Client: My target is the CRISPR-associated endoribonuclease Cas2 from a Planctomycetaceae bacterium, and my binder is an antibody Fv.

Target sequence: MSVWIAAYDIADDKRRSRVASVLLRLGQRIQDSVFVLHLEPEDLPALRLELGAELARDDLFDLYPVDQRGHRSQWRWQRPIDEYNPVIDLD

Starting design: VH: EVQLVESGGGLVQPGGSLRLSCAASGLTLSYYAMSWVRQAPGKGLEWVSVFYNGGQTYNADSVKGRFTISRDNSKNTLYLQMNSLRAEDTAVYYCARILLFNSFDVWGQGTTVTVSS VL: DIQMTQSPSSLSASVGDRVTITCRASQSIRKYLNWYQQKPGKAPKLLIYAASTLQSGVPSRFSGSGSGTDFTLTISSLQPEDFAIYYCQEGSYDTNTYTFGPGTKVDIK

How does the Fv sit?

Consultant: It covers a mostly helical patch. In CDR-H3, VH Leu100 rests against the target's Ala46, Phe101 against Leu49 and Glu50, and Asn102 hydrogen-bonds to Arg25. VL Arg30 and Tyr32 engage target Glu54, while VL Asp94 pairs with Arg18. Numbering is sequential along each chain. All structures and binding effects here come from computation rather than measurement.

Client: What happens with VH S30V, Y31M and F101R together?

Consultant: The variant is computed to be unfavorable. In the template, our best design so far, VH Ser30 has no steady partner, Tyr31 leans on target Met1 and His38, and Phe101 covers Leu49 and Glu50, bonding to the latter through its backbone. The variant has no reliable placement, and no single swap can be blamed.

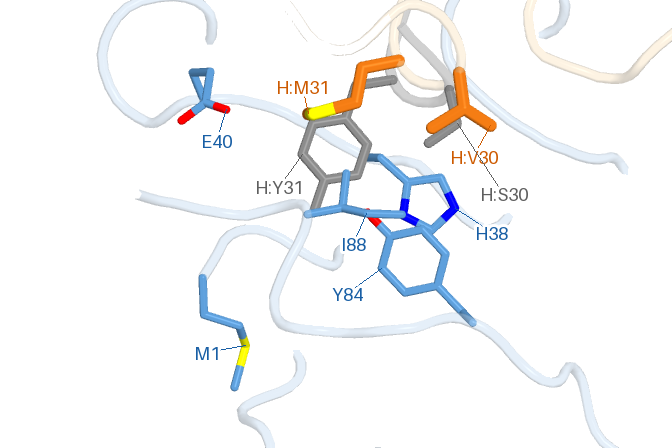
VH Y31M and S30V near target Met1, His38 and Tyr84, with old side chains gray, new ones orange and target residues blue. Dashes in these pictures mark polar contacts in a single prediction; the discussion ignores those that don't recur across predictions.

Client: And VH L99R with VL Y93T?

Consultant: The score is essentially unchanged. VH Leu99 has no lasting contact, whereas arginine forms a salt bridge with target Asp43 and a backbone hydrogen bond to Arg25. In CDR-L3, threonine only grazes the target, giving up tyrosine's contacts with Ser21, Val22 and Glu50. The effects may cancel, or both may be small.

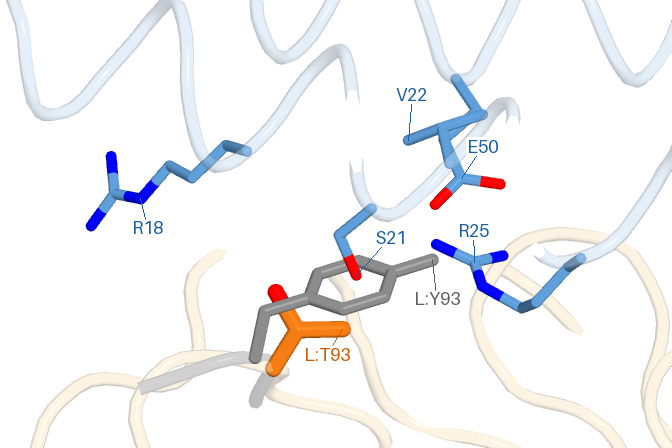
VL Y93T beside target Arg18, Ser21, Val22, Arg25 and Glu50.

Client: What about VH N53R alone?

Consultant: It is predicted to bind more weakly. Asn53 in CDR-H2 lies against target Gly27, and with arginine the complex cannot be modelled with confidence. A long, charged side chain probably fits poorly so near the target's backbone.

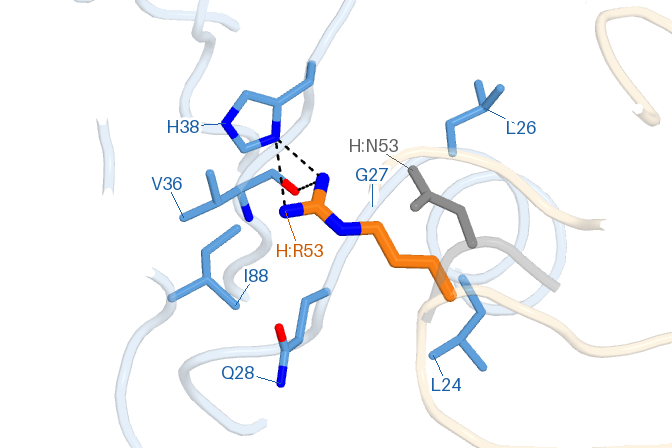
VH N53R near target Leu24, Gly27 and Gln28.

Client: How does VH F101I fare with VL R30H?

Consultant: That pair is far inferior by the score. It removes both the ring against target Leu49 and Glu50 and the CDR-L1 arginine that bridges to Glu54. No trustworthy pose emerges, and either loss could matter.

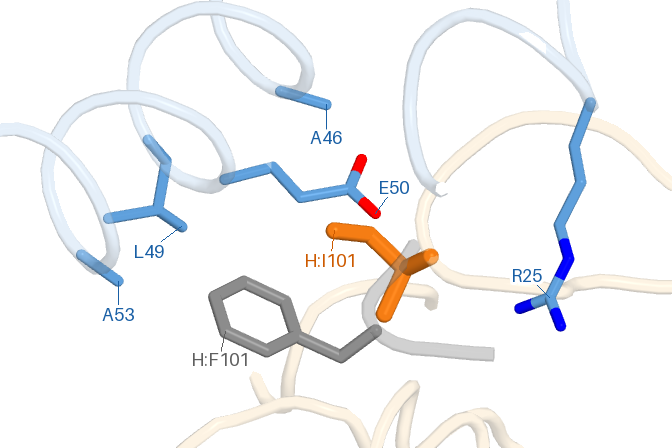
VH F101I beside target Ala46, Leu49 and Glu50.

Client: Suppose we combine VH L99R with VL Y32L and Y93T?

Consultant: Predicted binding is about level with the template. VH Arg99 again reaches target Arg25 and Asp43. VL Tyr32 lies against Glu50 and Glu54 and hydrogen-bonds to Glu54, which leucine only brushes. However, VL Thr93 trades tyrosine's contacts for Arg18 and its own hydrogen bond to Glu54, perhaps compensating.

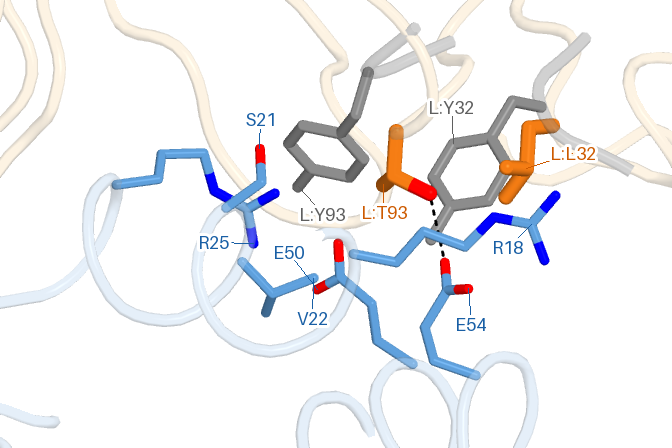
VL Y93T and Y32L near target Arg18, Glu50 and Glu54.

Client: What of VH A33Y, F101L and N102E?

Consultant: Together they are computed to be strongly unfavorable. VH Ala33 and Asn102 both meet target Arg25, so this adds bulk and charge around that residue while removing the Phe101 ring. Glutamate might seem a natural partner for arginine, but the placement is too uncertain to show any pairing.

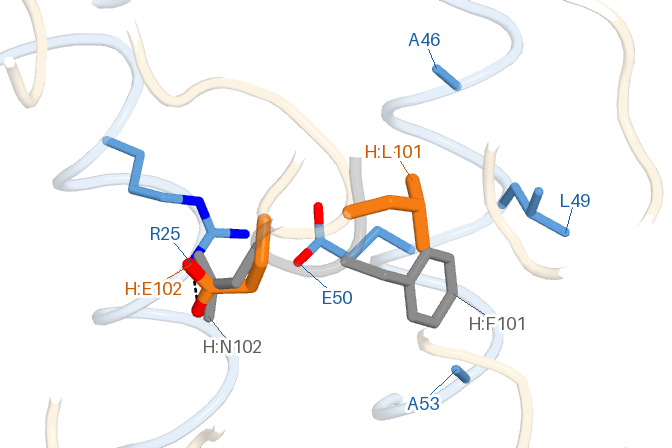
VH F101L and N102E near target Arg25, Leu49 and Glu50.

Client: And the single swap VH Q56I?

Consultant: It is predicted to bind much more tightly, and becomes the template. Gln56 in CDR-H2 only skims target Leu24, and isoleucine makes no steady contact. The gains appear nearby: VH Tyr31 forms a backbone-to-backbone hydrogen bond with Gly27, VH Tyr32 meets Leu26, and Asn53 bonds to the Leu24 backbone. I infer an indirect effect on how these loops settle.

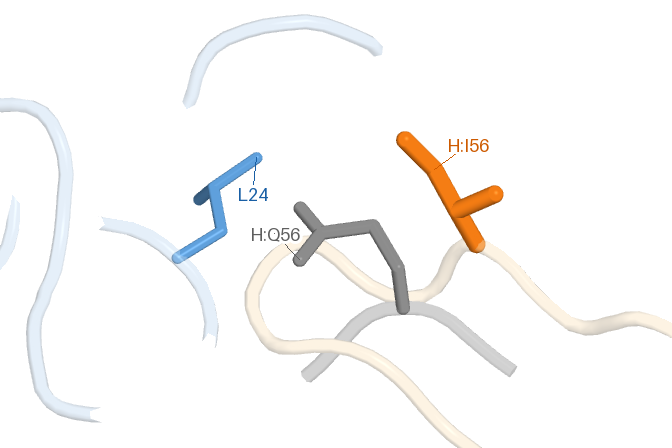
VH Q56I with target Leu24.

Client: What do VH F101K, VL R30W and VL Y32N do?

Consultant: By the score, the variant is greatly inferior. The original residues grip one target helix: Phe101 at Leu49 and Glu50, Arg30 at Glu54, and Tyr32 at both glutamates. Although lysine could suit this acidic surface, changing all three leaves no dependable model of the complex.

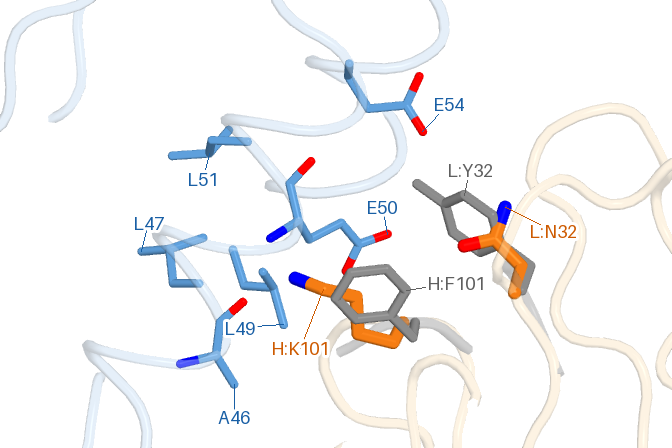
VH F101K and VL Y32N, laid onto the template's pose, near target Leu49, Glu50 and Glu54.

Client: How about VL Y93V on its own?

Consultant: This swap is computed to be favorable, and we keep it. Valine leaves tyrosine's partners, target Ser21, Val22 and Glu50, and rests against Arg18. Meanwhile VH Leu99 gains a backbone hydrogen bond to Arg25, and VH Asn102 nestles against that arginine. A smaller residue may let CDR-H3 seat better, although threonine brings no net gain in its combinations.

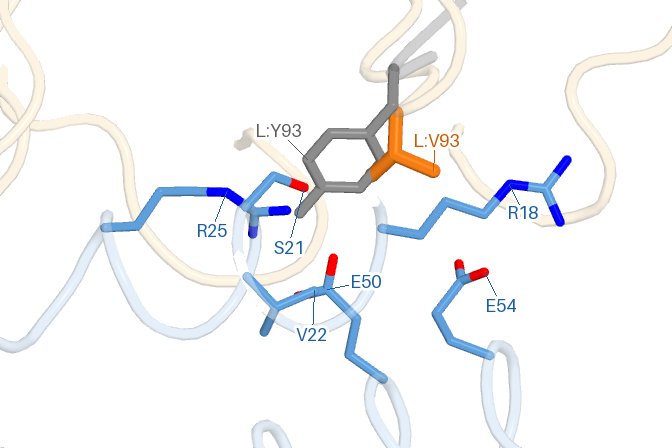
VL Y93V among target Arg18, Ser21, Val22 and Glu50.

Client: What comes of VH Y52I, I98V and L99K?

Consultant: Tighter binding is predicted, so all three join the template. Lys99 keeps the backbone bond to target Arg25, adds contact with Leu26 and forms salt bridges with Glu40 and Asp43. Ile52 retains tyrosine's contact with Leu24 but not Arg25, and position 98 stays marginal. VH Arg97 also pairs with Glu40, Leu100 reaches Leu26, and Asn53 settles against Leu24. Charge complementarity is a plausible contributor, but lysine is not isolated, and the earlier arginine variants only break even.

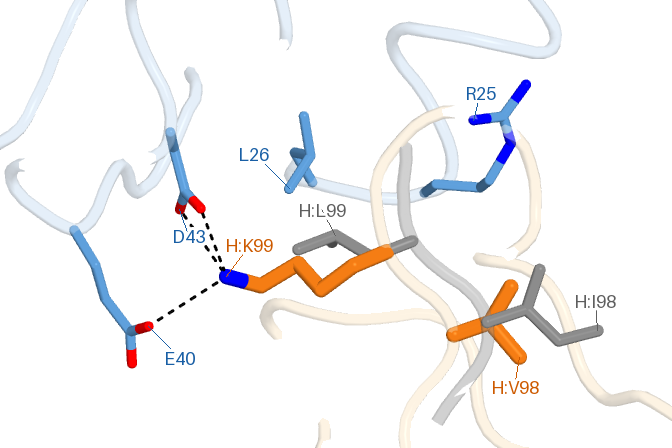
VH L99K and I98V near target Arg25, Leu26, Glu40 and Asp43.

Client: Does VH Y31F change anything?

Consultant: It is computed to be neutral, so tyrosine stays. Phenylalanine preserves the contacts with target Met1 and His38 and the backbone bond to Gly27, suggesting that the hydroxyl adds little.

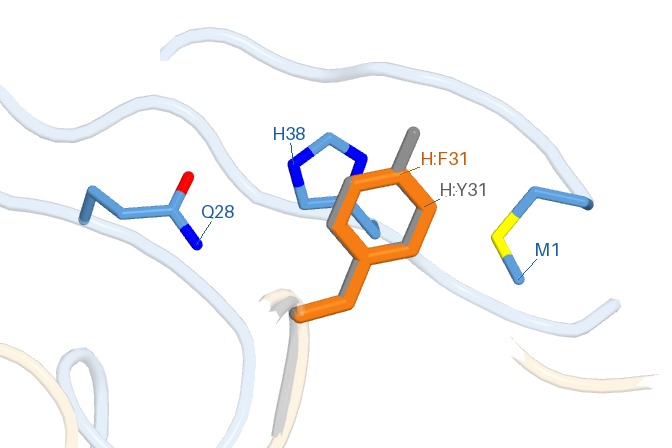
VH Y31F beside target Met1, Gln28 and His38.

Client: And VH F101V by itself?

Consultant: Much weaker binding is predicted. Valine still touches target Glu50 and keeps the backbone bond, but loses Leu49. VH Leu100 also loses Glu50, and Asn53 its close fit against Leu24. This isolates position 101 and suggests that the ring's reach to Leu49 helps seat the wider interface.

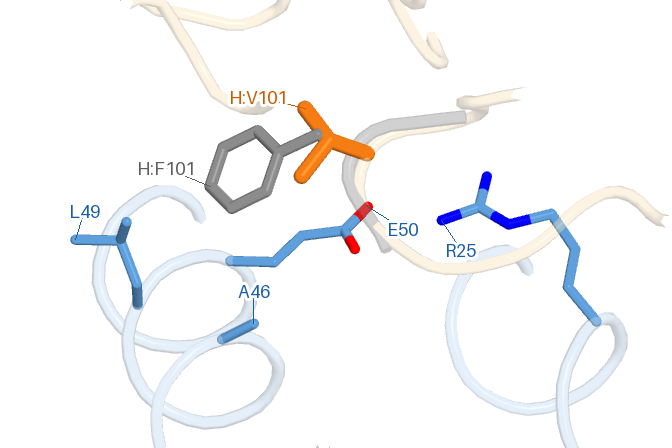
VH F101V near target Ala46, Leu49 and Glu50.

Client: What about VH F101Y and N102Y with VL Q55N?

Consultant: The combination is inferior by the score. Tyr101 adds a hydrogen bond to the target's Glu50 backbone but loses Leu49. Tyr102 stays against Arg25 while switching its hydrogen bond to Ser21, and VL position 55 loses a faint touch on Glu42. VH Leu100 also parts from Glu50, and VL Arg30 from the Ala53 backbone. The Leu49 loss echoes valine, though the cost cannot be assigned to one swap.

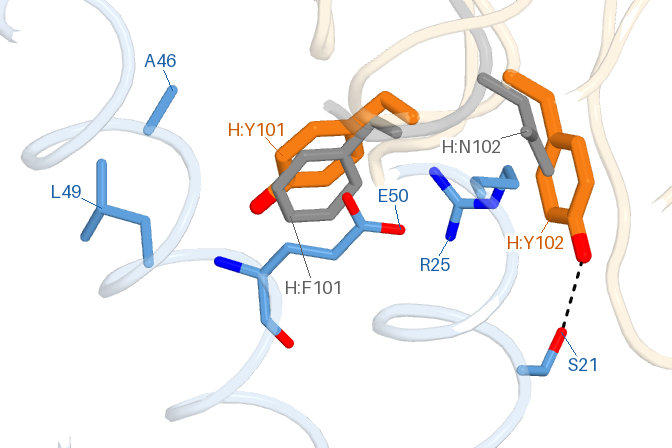
VH F101Y and N102Y near target Ser21, Arg25, Leu49 and Glu50.

Client: How does VH Y58F compare?

Consultant: The score hardly moves, and the template stands. Neither ring at this CDR-H2 position has a steady target contact, so the hydroxyl has no evident role at the interface.

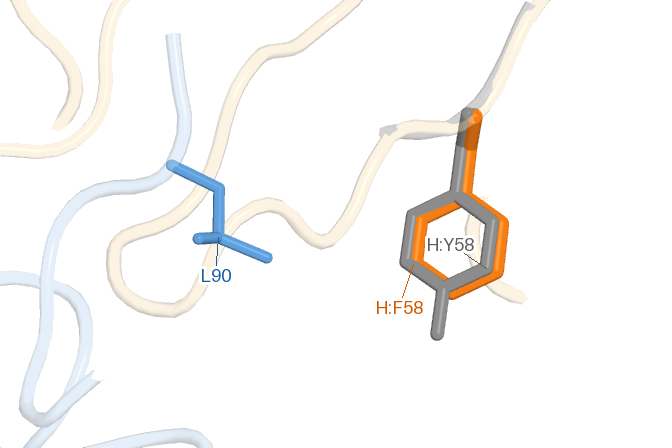
VH Y58F with target Leu90.

Client: And VL S92Y with Y98R?

Consultant: The pair is superior by the score and is carried forward. Neither CDR-L3 position holds a contact with the target before or after, so the contacts do not explain the gain.

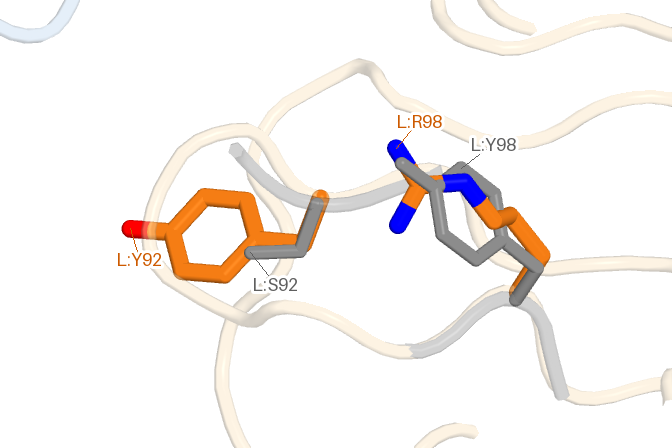
VL S92Y and Y98R, with no target residue close enough to be drawn.

Client: What does VH N53T do?

Consultant: Predicted binding is about the same, and we retain asparagine. Both residues hydrogen-bond to the target backbone at Leu24 and Gly27. Threonine adds a backbone-to-backbone bond with Leu24 but no longer lies against Gly27. At Arg25, VH Val98 gains contact while Lys99 loses its backbone bond. Given the arginine result, this spot seems to suit short polar side chains.

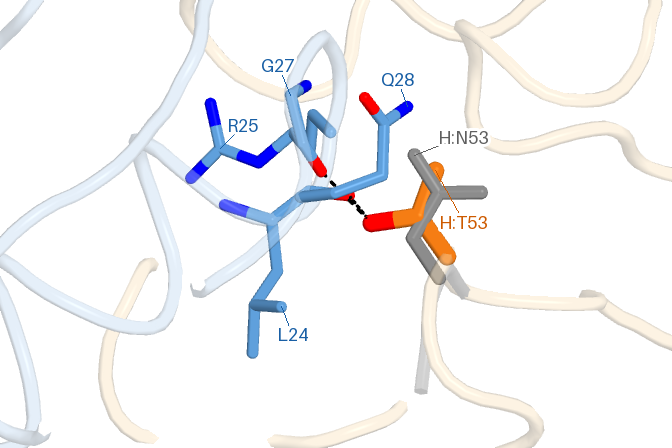
VH N53T beside target Leu24, Arg25 and Gly27.

Client: What about VL Y32P?

Consultant: The swap is computed to be unfavorable. Tyrosine lies against target Glu50 and Glu54 and hydrogen-bonds to both, whereas proline holds neither. The pose shifts: VH Leu100 meets Asp43 as Lys99 loses its close fit there, and VL Val93 reaches Glu54. Lost hydrogen bonds or proline's constrained backbone could be responsible. Leucine's earlier tolerance comes with a threonine supplying a substitute bond.

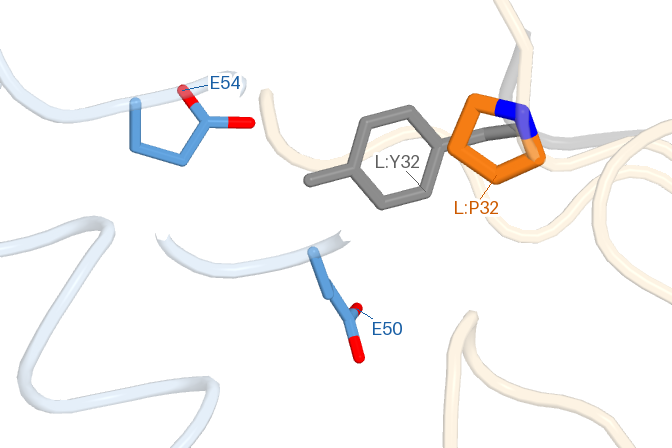
VL Y32P near target Glu50 and Glu54.

Client: And VH V98F, L100R and F101G?

Consultant: This variant is predicted to bind far more weakly. Val98 only grazes target Arg25, but Leu100 nestles among Leu26, Ala46, Leu47 and Glu50, next to Phe101 on Leu49. Charging one hydrophobic side chain and removing the other probably undermines this core, though no credible pose is available to confirm it.

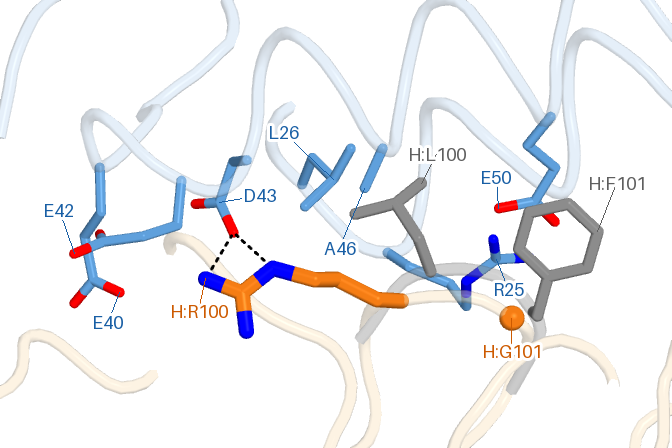
VH L100R and F101G near target Leu26, Asp43, Ala46 and Glu50.

Client: Which design comes out best overall?

Consultant: The one carrying VH Y52I, Q56I, I98V and L99K with VL S92Y, Y93V and Y98R. It is far superior to the start by the score, with a confidently predicted interface.

Final design: VH: EVQLVESGGGLVQPGGSLRLSCAASGLTLSYYAMSWVRQAPGKGLEWVSVFINGGITYNADSVKGRFTISRDNSKNTLYLQMNSLRAEDTAVYYCARVKLFNSFDVWGQGTTVTVSS VL: DIQMTQSPSSLSASVGDRVTITCRASQSIRKYLNWYQQKPGKAPKLLIYAASTLQSGVPSRFSGSGSGTDFTLTISSLQPEDFAIYYCQEGYVDTNTRTFGPGTKVDIK

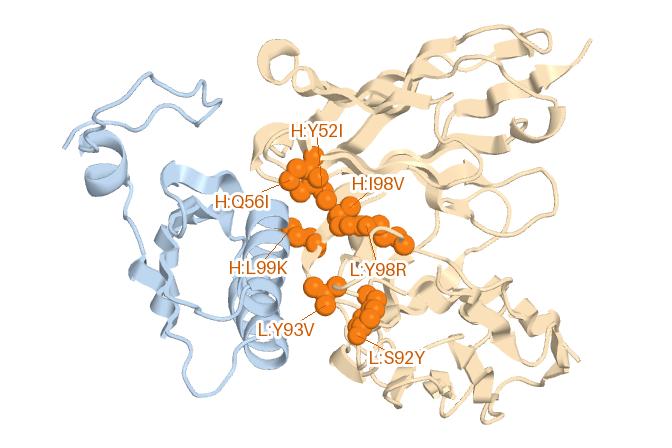
The whole final complex, with the target pale blue, the binder pale orange and side chains that differ from the start as orange spheres.

Client: So what does this target want from a binder?

Consultant: The predictions favor a hydrophobic CDR-H3 center, with leucine at VH 100 among target Leu26, Ala46 and Leu47, and phenylalanine at VH 101 against Leu49 and Glu50. Around it, they favor complementary partners: VH Arg97 and Lys99 facing the Glu40 and Asp43 patch, VL Arg30 and Tyr32 at Glu54 and Glu50, VL Asp94 at Arg18, and VH Ala33 and Asn102 at Arg25, though several of these are never varied alone.

Along target Leu24 to Gly27, the models favor backbone hydrogen bonds, with asparagine or threonine at VH 53. Either tyrosine or phenylalanine serves at VH 31. Isoleucine at VH 56 and valine at VL 93 appear to help by letting other residues settle. The predictions argue against arginine at VH 53, proline at VL 32 and, most consistently, replacing VH Phe101.